# Side-chain substitutions in a nanobody against sulfurtransferase TusB

The site on sulfurtransferase TusB posed a mixed chemical problem. A helix bearing nonpolar side chains and an aspartate lay beside a strand bearing arginines, so a binder had to accommodate greasy surface, exposed backbone and charges of both signs. All structures and effects described here were computed, and none was measured.

Target sequence: MMNKSLYLLQSSFSATPAALEKLAQVYGPEDSVVLMGESVLQFQQPFLQRLDRIYVLDTDAEILAGQTSEHMQIISYAEFADLCLNYSRCIRLN

Starting nanobody: ELQLVESGGGLVQAGGSLTVSCAASGFLVSDNNMGWSRQAPGKERELVAGIILGALKAYADTVKGRFTISRDNAKNTLYLQMNSLKPEDTAMYYCARFGQDGDEIVIEGDYWGQGTQVTVSG

The two are predicted to dock like this:
């Protein structure tokens, strides 16, 4: 029985570091995170850089102005919906 | 009292199409995360499709492109349209309401129907 969570991080730019501290306290080895909205601008935060993969919605990736990282996977909204079915829980963090 | 009643299953030839329905009572399908699962003989139940996070339609890789989930809020009914059916799609199909606790969505049903059998021959 696999128990894994998909975290949906949708925080303002200034609130994202605190949200990431909260996420780090609960994040497990089989979990994943999707960055949404202004939180995508914080993709270089140390916690996120330790992960093998982070997801970013294609519509939100526009604000990065071409900035990317090797572990970032840009996904469509349709791919995001399908991704949710692979996890036992989807948890929105604000 | 909460209830989910599936219908519309049957025998269909490979390559054919079939639509199954799920009538809900006791809650609104429009207000909930809903989905379809299936269980083939000797296999574990697997998630097939869902309508989650308000209106997002999601599909398992095994059915993507062939199946379409939808809902009719006026009839409080969830649908699964299955095209290009294969013998491997033979299963009992279950309608489910996914659990929700605040900002957390549990991609496991907290309510299930009794199922409707779909059998694909040929």
């Amino acid at each position: 029985m696999m128990n894994k969570s998909l975290y949906l991080l949708q925080s303002s730019f200034s609130a994202t570091p605190a949200a990431l501290e909260k996420l780090a306290q609960v994040y497990g080895p089989e979990d994943s995170v999707v960055l949404m909205g202004e939180s995508v601008l914080q993709f270089q935060q140390p916690f996120l850089q330790r992960l093998d993969r982070i997801y970013v919605l294609d519509t939100d990736a526009e604000i990065l102005a071409g900035q990317t990282s090797e572990h970032m996977q840009i996904i469509s909204y349709a791919e995001f919906a399908d991704l949710c079915l692979n996890y036992s829980r989807c948890i929105r963090l604000n | 009292e909460l209830q989910l009643v599936e219908s519309g299953g049957g025998l269909v030839q490979a390559g054919g199409s079939l639509t199954v329905s799920c009538a809900a009572s006791g809650f609104l399908v429009s207000d909930n995360n809903m989905g379809w699962s299936r269980q083939a003989p000797g296999k574990e139940r697997e998630l097939v499709a869902g309508i989650i996070l308000g209106a997002l339609k999601a599909y398992a890789d095994t059915v993507k492109g062939r199946f379409t989930i939808s809902r009719d809020n006026a009839k409080n009914t969830l649908y699964l349209q299955m095209n290009s059916l294969k013998p491997e799609d033979t299963a009992m199909y279950y309608c489910a309401r996914f659990g929700q606790d605040g900002d957390e969505i549990v991609i496991e049903g907290d309510y299930w129907g009794q199922g409707t059998q779909v059998t694909v021959s040929g």

Residues were numbered sequentially along each chain, without an antibody numbering scheme. At the start, the nanobody's CDR2 lay against the target helix, while CDR3 formed backbone hydrogen bonds with target Ser88, Cys90 and Arg92.

## Round 1: L56M and D103S

Binder Leu56 in CDR2 rested against target Tyr77, Phe80 and Ala81, while Asp103 in CDR3 touched target Arg92 and paired with its backbone. When L56M and D103S were introduced, predicted binding weakened. The variant could not be placed reliably, and neither substitution could be singled out. Both were dropped.

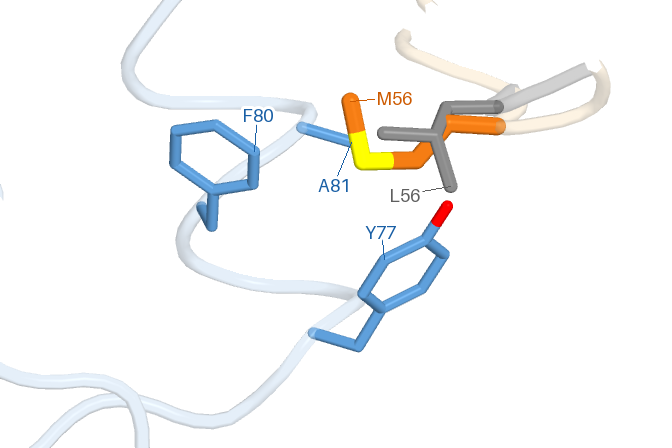
L56M beside target Tyr77, Phe80 and Ala81, with the old side chain gray, the new one orange and target residues blue. Here and below, any dashes link polar atoms that lie close in one sampled model; the text follows the consensus of the predictions, so the two can differ.

## Round 2: I105T

Binder Ile105 in CDR3 shared a backbone hydrogen bond with target Cys90. Applied to the best design so far, I105T favored modelled binding and was kept. Threonine made the same bond, so the contacts did not explain the gain. A smaller, more polar side chain that retained beta branching may have suited this strand pairing.

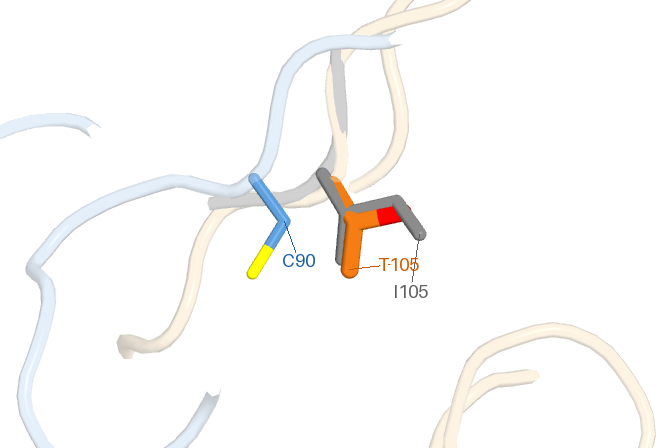
I105T beside target Cys90.

## Round 3: A58V and T105I

Binder Ala58 in CDR2 sat against target Ala81 and Leu85, and binder Thr105 paired with target Cys90. The sequence containing A58V and T105I was predicted to bind far more loosely, gave no dependable complex and was discarded. T105I undid the preceding gain, and valine may have crowded the helix, but this round did not separate their effects.

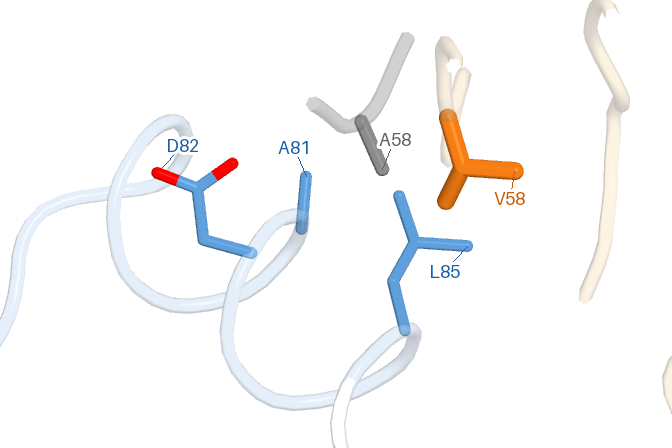
A58V beside target Ala81, Asp82 and Leu85.

## Round 4: I52W and V106E

Binder Ile52 in CDR2 contacted target Cys84, whereas Val106 in CDR3 only grazed target Ser88 and Arg89. With I52W and V106E introduced, computed binding weakened sharply, and neither was kept. The binding arrangement became uncertain. Added bulk at the helix, added negative charge in CDR3, or both could have been responsible.

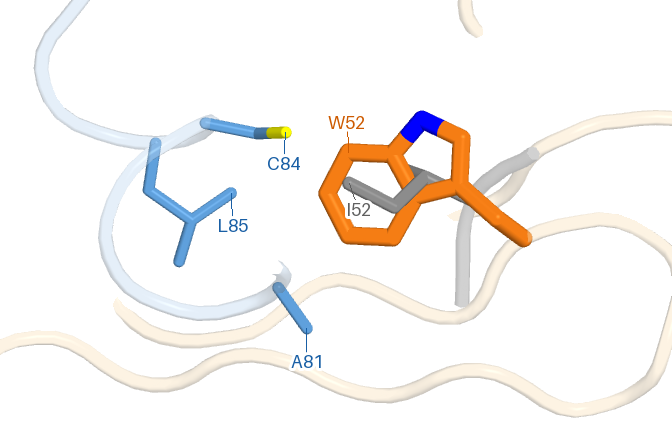
I52W overlaid on the earlier design's pose, near target Ala81, Cys84 and Leu85.

## Round 5: T105Y

Binder Thr105 met target Cys90 through the backbone. Applied to the best design so far, T105Y strongly disfavored predicted binding, so threonine stayed. No reliable structure emerged, but threonine's lead over both isoleucine and tyrosine suggested limited room at this position.

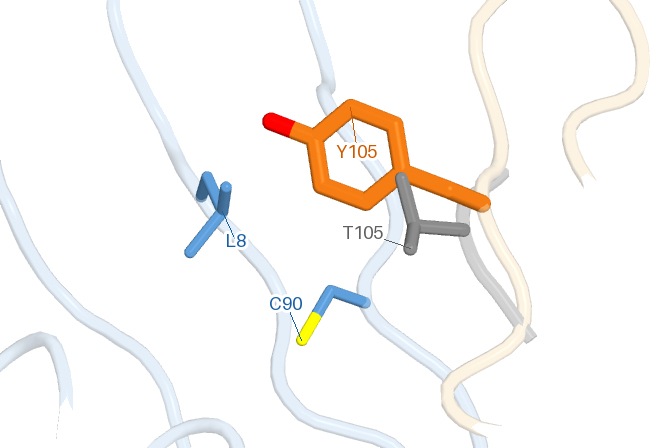
T105Y beside target Leu8 and Cys90.

## Round 6: I52W

Binder Ile52, which leaned on target Cys84, was now replaced on its own. The sequence containing I52W was expected to bind much more loosely and was set aside. Tryptophan alone was thus enough for a large loss, leaving the effect of V106E unknown. Its contacts were unresolved, but the indole was plausibly too large to fit against the helix.

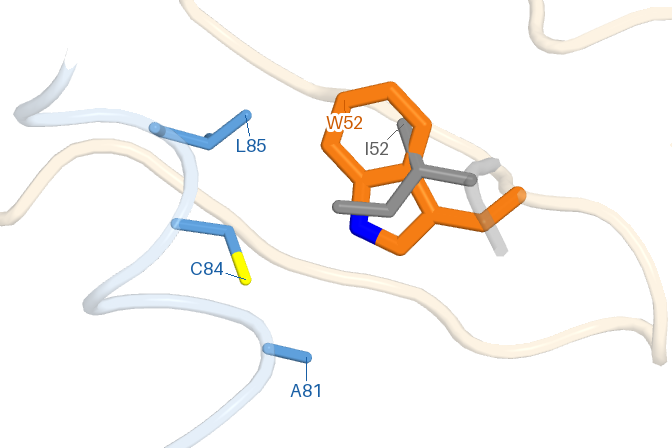
I52W superimposed on the earlier design's pose, with target Ala81, Cys84 and Leu85.

## Round 7: L53V and Y59R

In CDR2, binder Leu53 touched target Phe80, and the backbone of binder Tyr59 hydrogen-bonded to target Asp82. When L53V and Y59R were introduced, modelled binding fell steeply, and both were rejected. No trustworthy placement was found. The shorter valine may have lost reach to the aromatic ring, although arginine could equally have caused the loss.

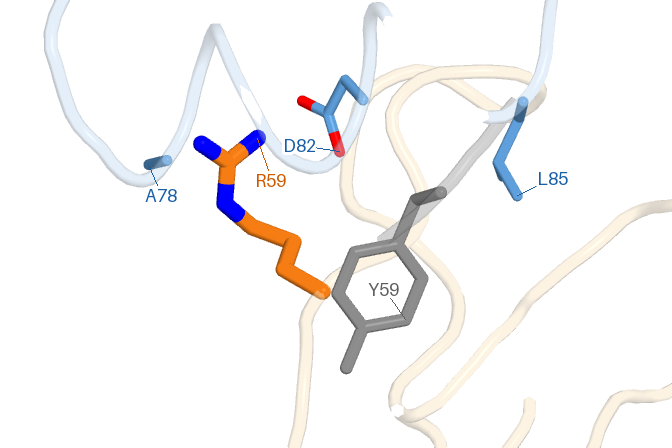
Y59R overlaid on the earlier design's pose, near target Ala78, Asp82 and Leu85.

## Round 8: D103W

In the best design so far, binder Asp103 formed a salt bridge with target Arg92 in addition to their backbone bond. D103W strongly disfavored computed binding and was not retained. The new geometry was uncertain, but exchanging a small carboxylate for a bulky neutral ring probably cost the charge pairing and may have disturbed the adjoining backbone.

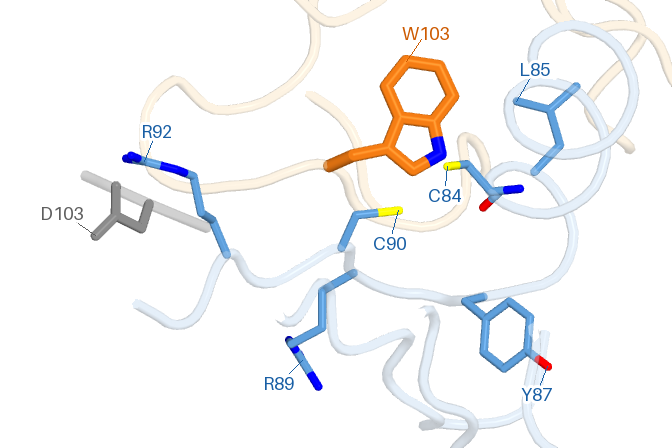
D103W laid onto the earlier design's pose, with target residues including Arg89, Cys90 and Arg92.

## Round 9: Y59L and E104Y

Binder Tyr59 bonded through its backbone to target Asp82. Glu104 in CDR3 lay against target Arg89 and Ile91, forming a salt bridge with the arginine. The sequence containing Y59L and E104Y was predicted to bind far more loosely and was dropped. Removal of the salt bridge was a plausible cause, although paired substitutions and an unreliable complex left this open.

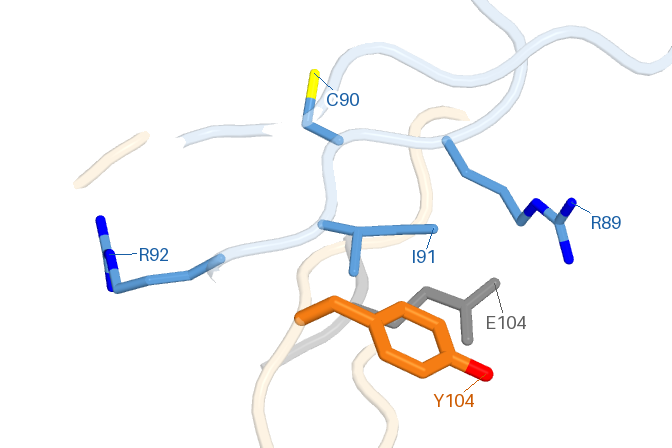
E104Y beside target Arg89, Cys90, Ile91 and Arg92.

## Round 10: Y59Q and I107F

Binder Tyr59 still engaged target Asp82. Ile107 in CDR3 touched target Leu85, Tyr87, Ser88 and Cys90, and paired with the serine's backbone. When Y59Q and I107F were introduced, predicted binding improved greatly, and both were carried forward.

Both new residues preserved their predecessors' backbone bonds. Binder Phe107 now lay against target Cys84, Ser88, Arg89 and Cys90, suggesting that its ring better filled the space between helix and strand. Neither substitution was tested alone, however, so the gain belonged to the pair.

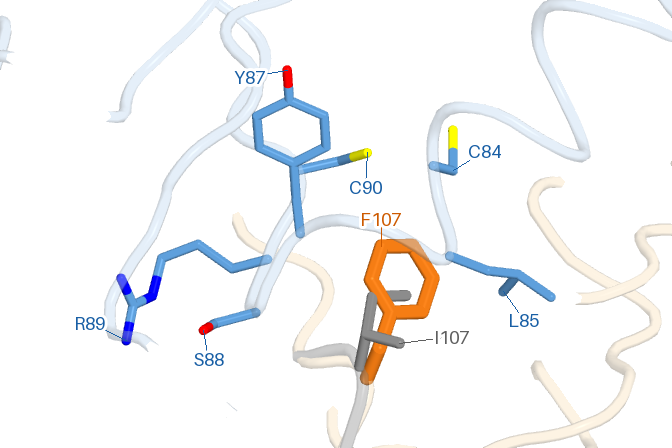
I107F among target Cys84, Leu85, Tyr87, Ser88, Arg89 and Cys90.

## Round 11: L56R

Binder Leu56 covered target Tyr77, Phe80 and Ala81. Applied to the best design so far, L56R heavily disfavored modelled binding, so leucine stayed. Of those three partners, arginine kept only Tyr77. New contacts from binder Leu53 to target Ala81 and from binder Glu108 to target Met1 did not compensate. A charged, flexible side chain probably covered this nonpolar patch poorly.

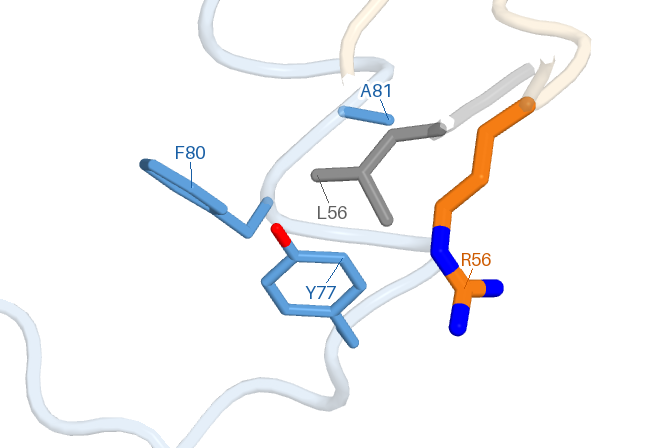
L56R beside target Tyr77, Phe80 and Ala81.

## Round 12: A58G

Binder Ala58 nestled against target Ala81 and Leu85. The sequence containing A58G was computed to bind about as tightly as before, and alanine was retained. Glycine only brushed target Ala81, Asp82 and Leu85, but binder Ile52 and Phe107 both gained contact with that leucine, perhaps offsetting the missing methyl group.

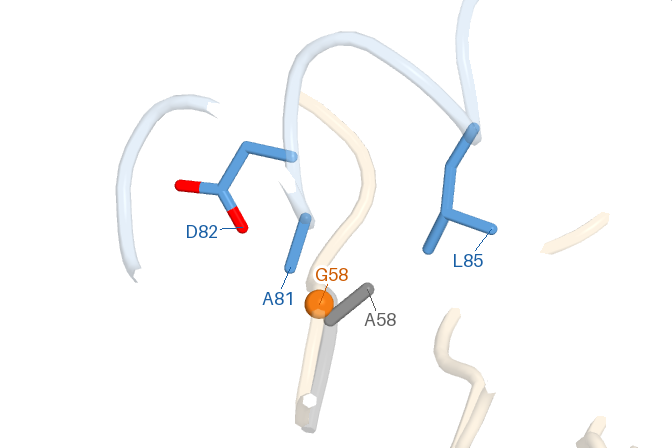
A58G beside target Ala81, Asp82 and Leu85.

## Round 13: E104Q and F107Y

Binder Glu104 paired its charge with target Arg89, while binder Phe107 contacted target Cys84 and Ser88 through Cys90. With E104Q and F107Y introduced, predicted binding weakened greatly, and both were discarded.

Binder Gln104 still touched target Arg89 and Ile91 but lacked the salt bridge. Binder Tyr107 kept its backbone bond to target Ser88 while losing the packing there. Elsewhere, binder Leu56 left target Phe80, binder Ile52 and Leu53 reached target Ala81, and binder Glu108 reached target Met1. The lost charge, the cost of accommodating a hydroxyl, or both may have explained the decline.

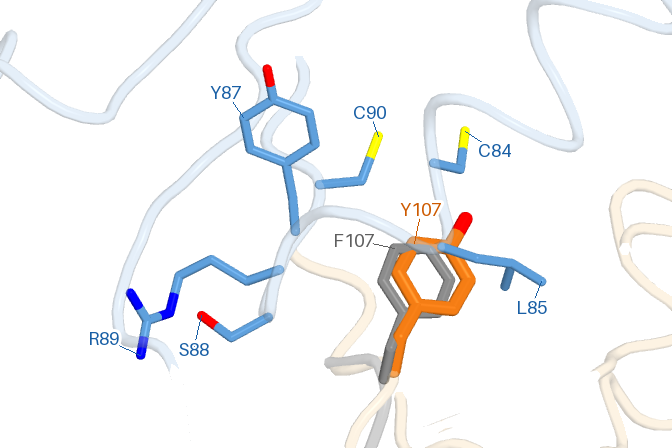
F107Y among target Cys84, Leu85, Tyr87, Ser88, Arg89 and Cys90.

## Round 14: A58V

Binder Ala58, facing target Ala81 and Leu85, was changed to valine with no accompanying substitution. Applied to the best design so far, A58V strongly disfavored computed binding and was rejected. The complex was poorly defined, but tolerance of glycine and intolerance of valine implied that the helix approached too closely for a branched side chain.

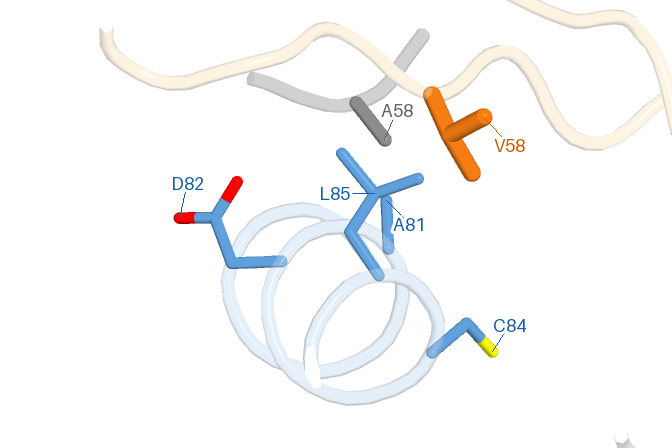
A58V beside target Ala81, Asp82, Cys84 and Leu85.

## Round 15: L53I and T105K

Binder Leu53 rested on target Phe80, and binder Thr105 paired with target Cys90. The sequence containing L53I and T105K was expected to bind far more loosely, had no convincing placement and was dropped. Lysine fitted the pattern of larger residues faring poorly at binder position 105. Beta branching at position 53 may also have hurt, although it was never tested alone.

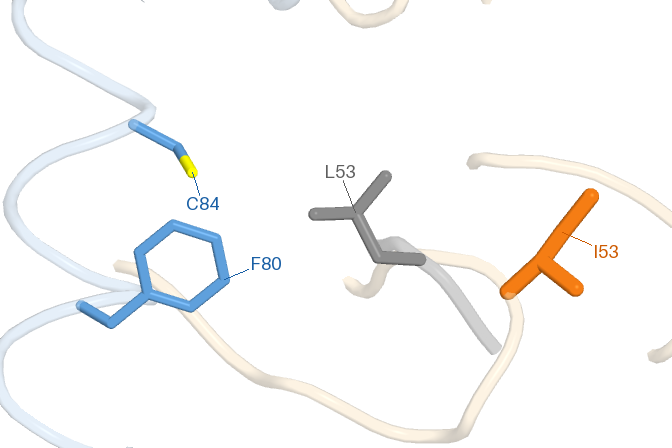
L53I overlaid on the earlier design's pose, near target Phe80 and Cys84.

## Round 16: V106R

Binder Val106 made only glancing contact with target Ser88 and Arg89. When V106R was introduced, predicted binding improved, and the substitution was kept. Arginine touched the same residues just as lightly, so the contacts offered no explanation. A polar side chain may simply have suited a position at the edge of the interface.

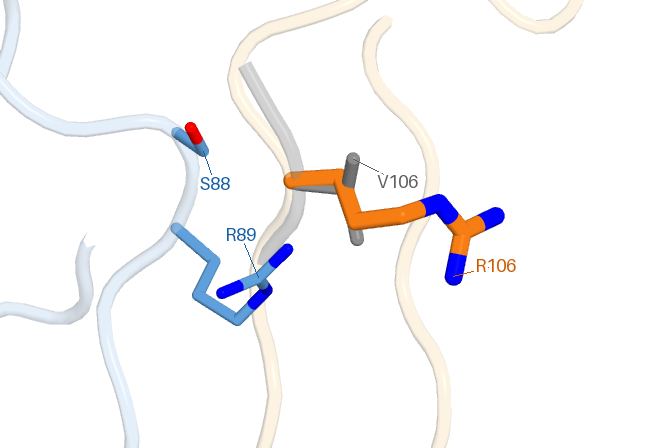
V106R beside target Ser88 and Arg89.

## The design carrying Y59Q, I105T, V106R and I107F

The best design overall combined these four substitutions. Its predicted binding was far better than that of the start, and its interface was modelled with confidence. It also placed framework Leu47 against target Leu85, and binder Leu53 against target Cys90 as well as Phe80.

Final nanobody: ELQLVESGGGLVQAGGSLTVSCAASGFLVSDNNMGWSRQAPGKERELVAGIILGALKAQADTVKGRFTISRDNAKNTLYLQMNSLKPEDTAMYYCARFGQDGDETRFEGDYWGQGTQVTVSG

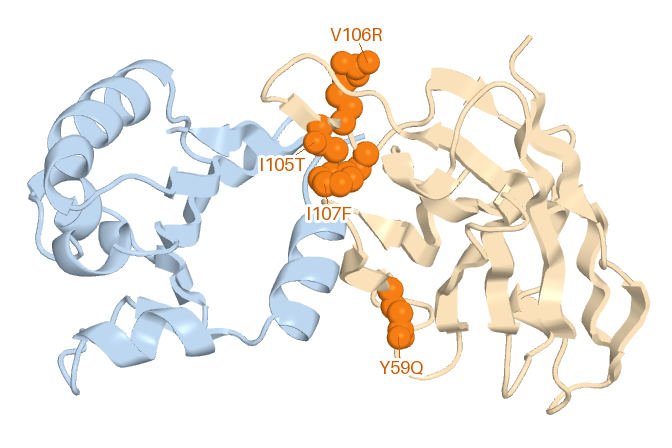
The whole final complex, with the target pale blue, the binder pale orange and the side chains that differ from the start as orange spheres.

## What the predictions favored

Along the target helix, the predictions favored aliphatic side chains at binder positions 52, 53 and 56, with alanine or glycine at 58. Target Asp82 was met by the backbone of binder residue 59 and by a salt bridge from framework Lys64.

Along the target strand, they favored backbone pairing through binder positions 103, 105 and 107, with acidic residues at 103 and 104 facing target Arg92 and Arg89. The preferred binder residues beside them were a compact threonine at 105, arginine at 106 and phenylalanine at 107, the last supported only together with Gln59.

The clearest things to avoid in the binder were large aromatic rings at 52, 103 or 105, arginine at 56 and valine at 58. Removing the acid at 104 or placing a beta-branched residue at 53 also accompanied large predicted losses, but only alongside other substitutions.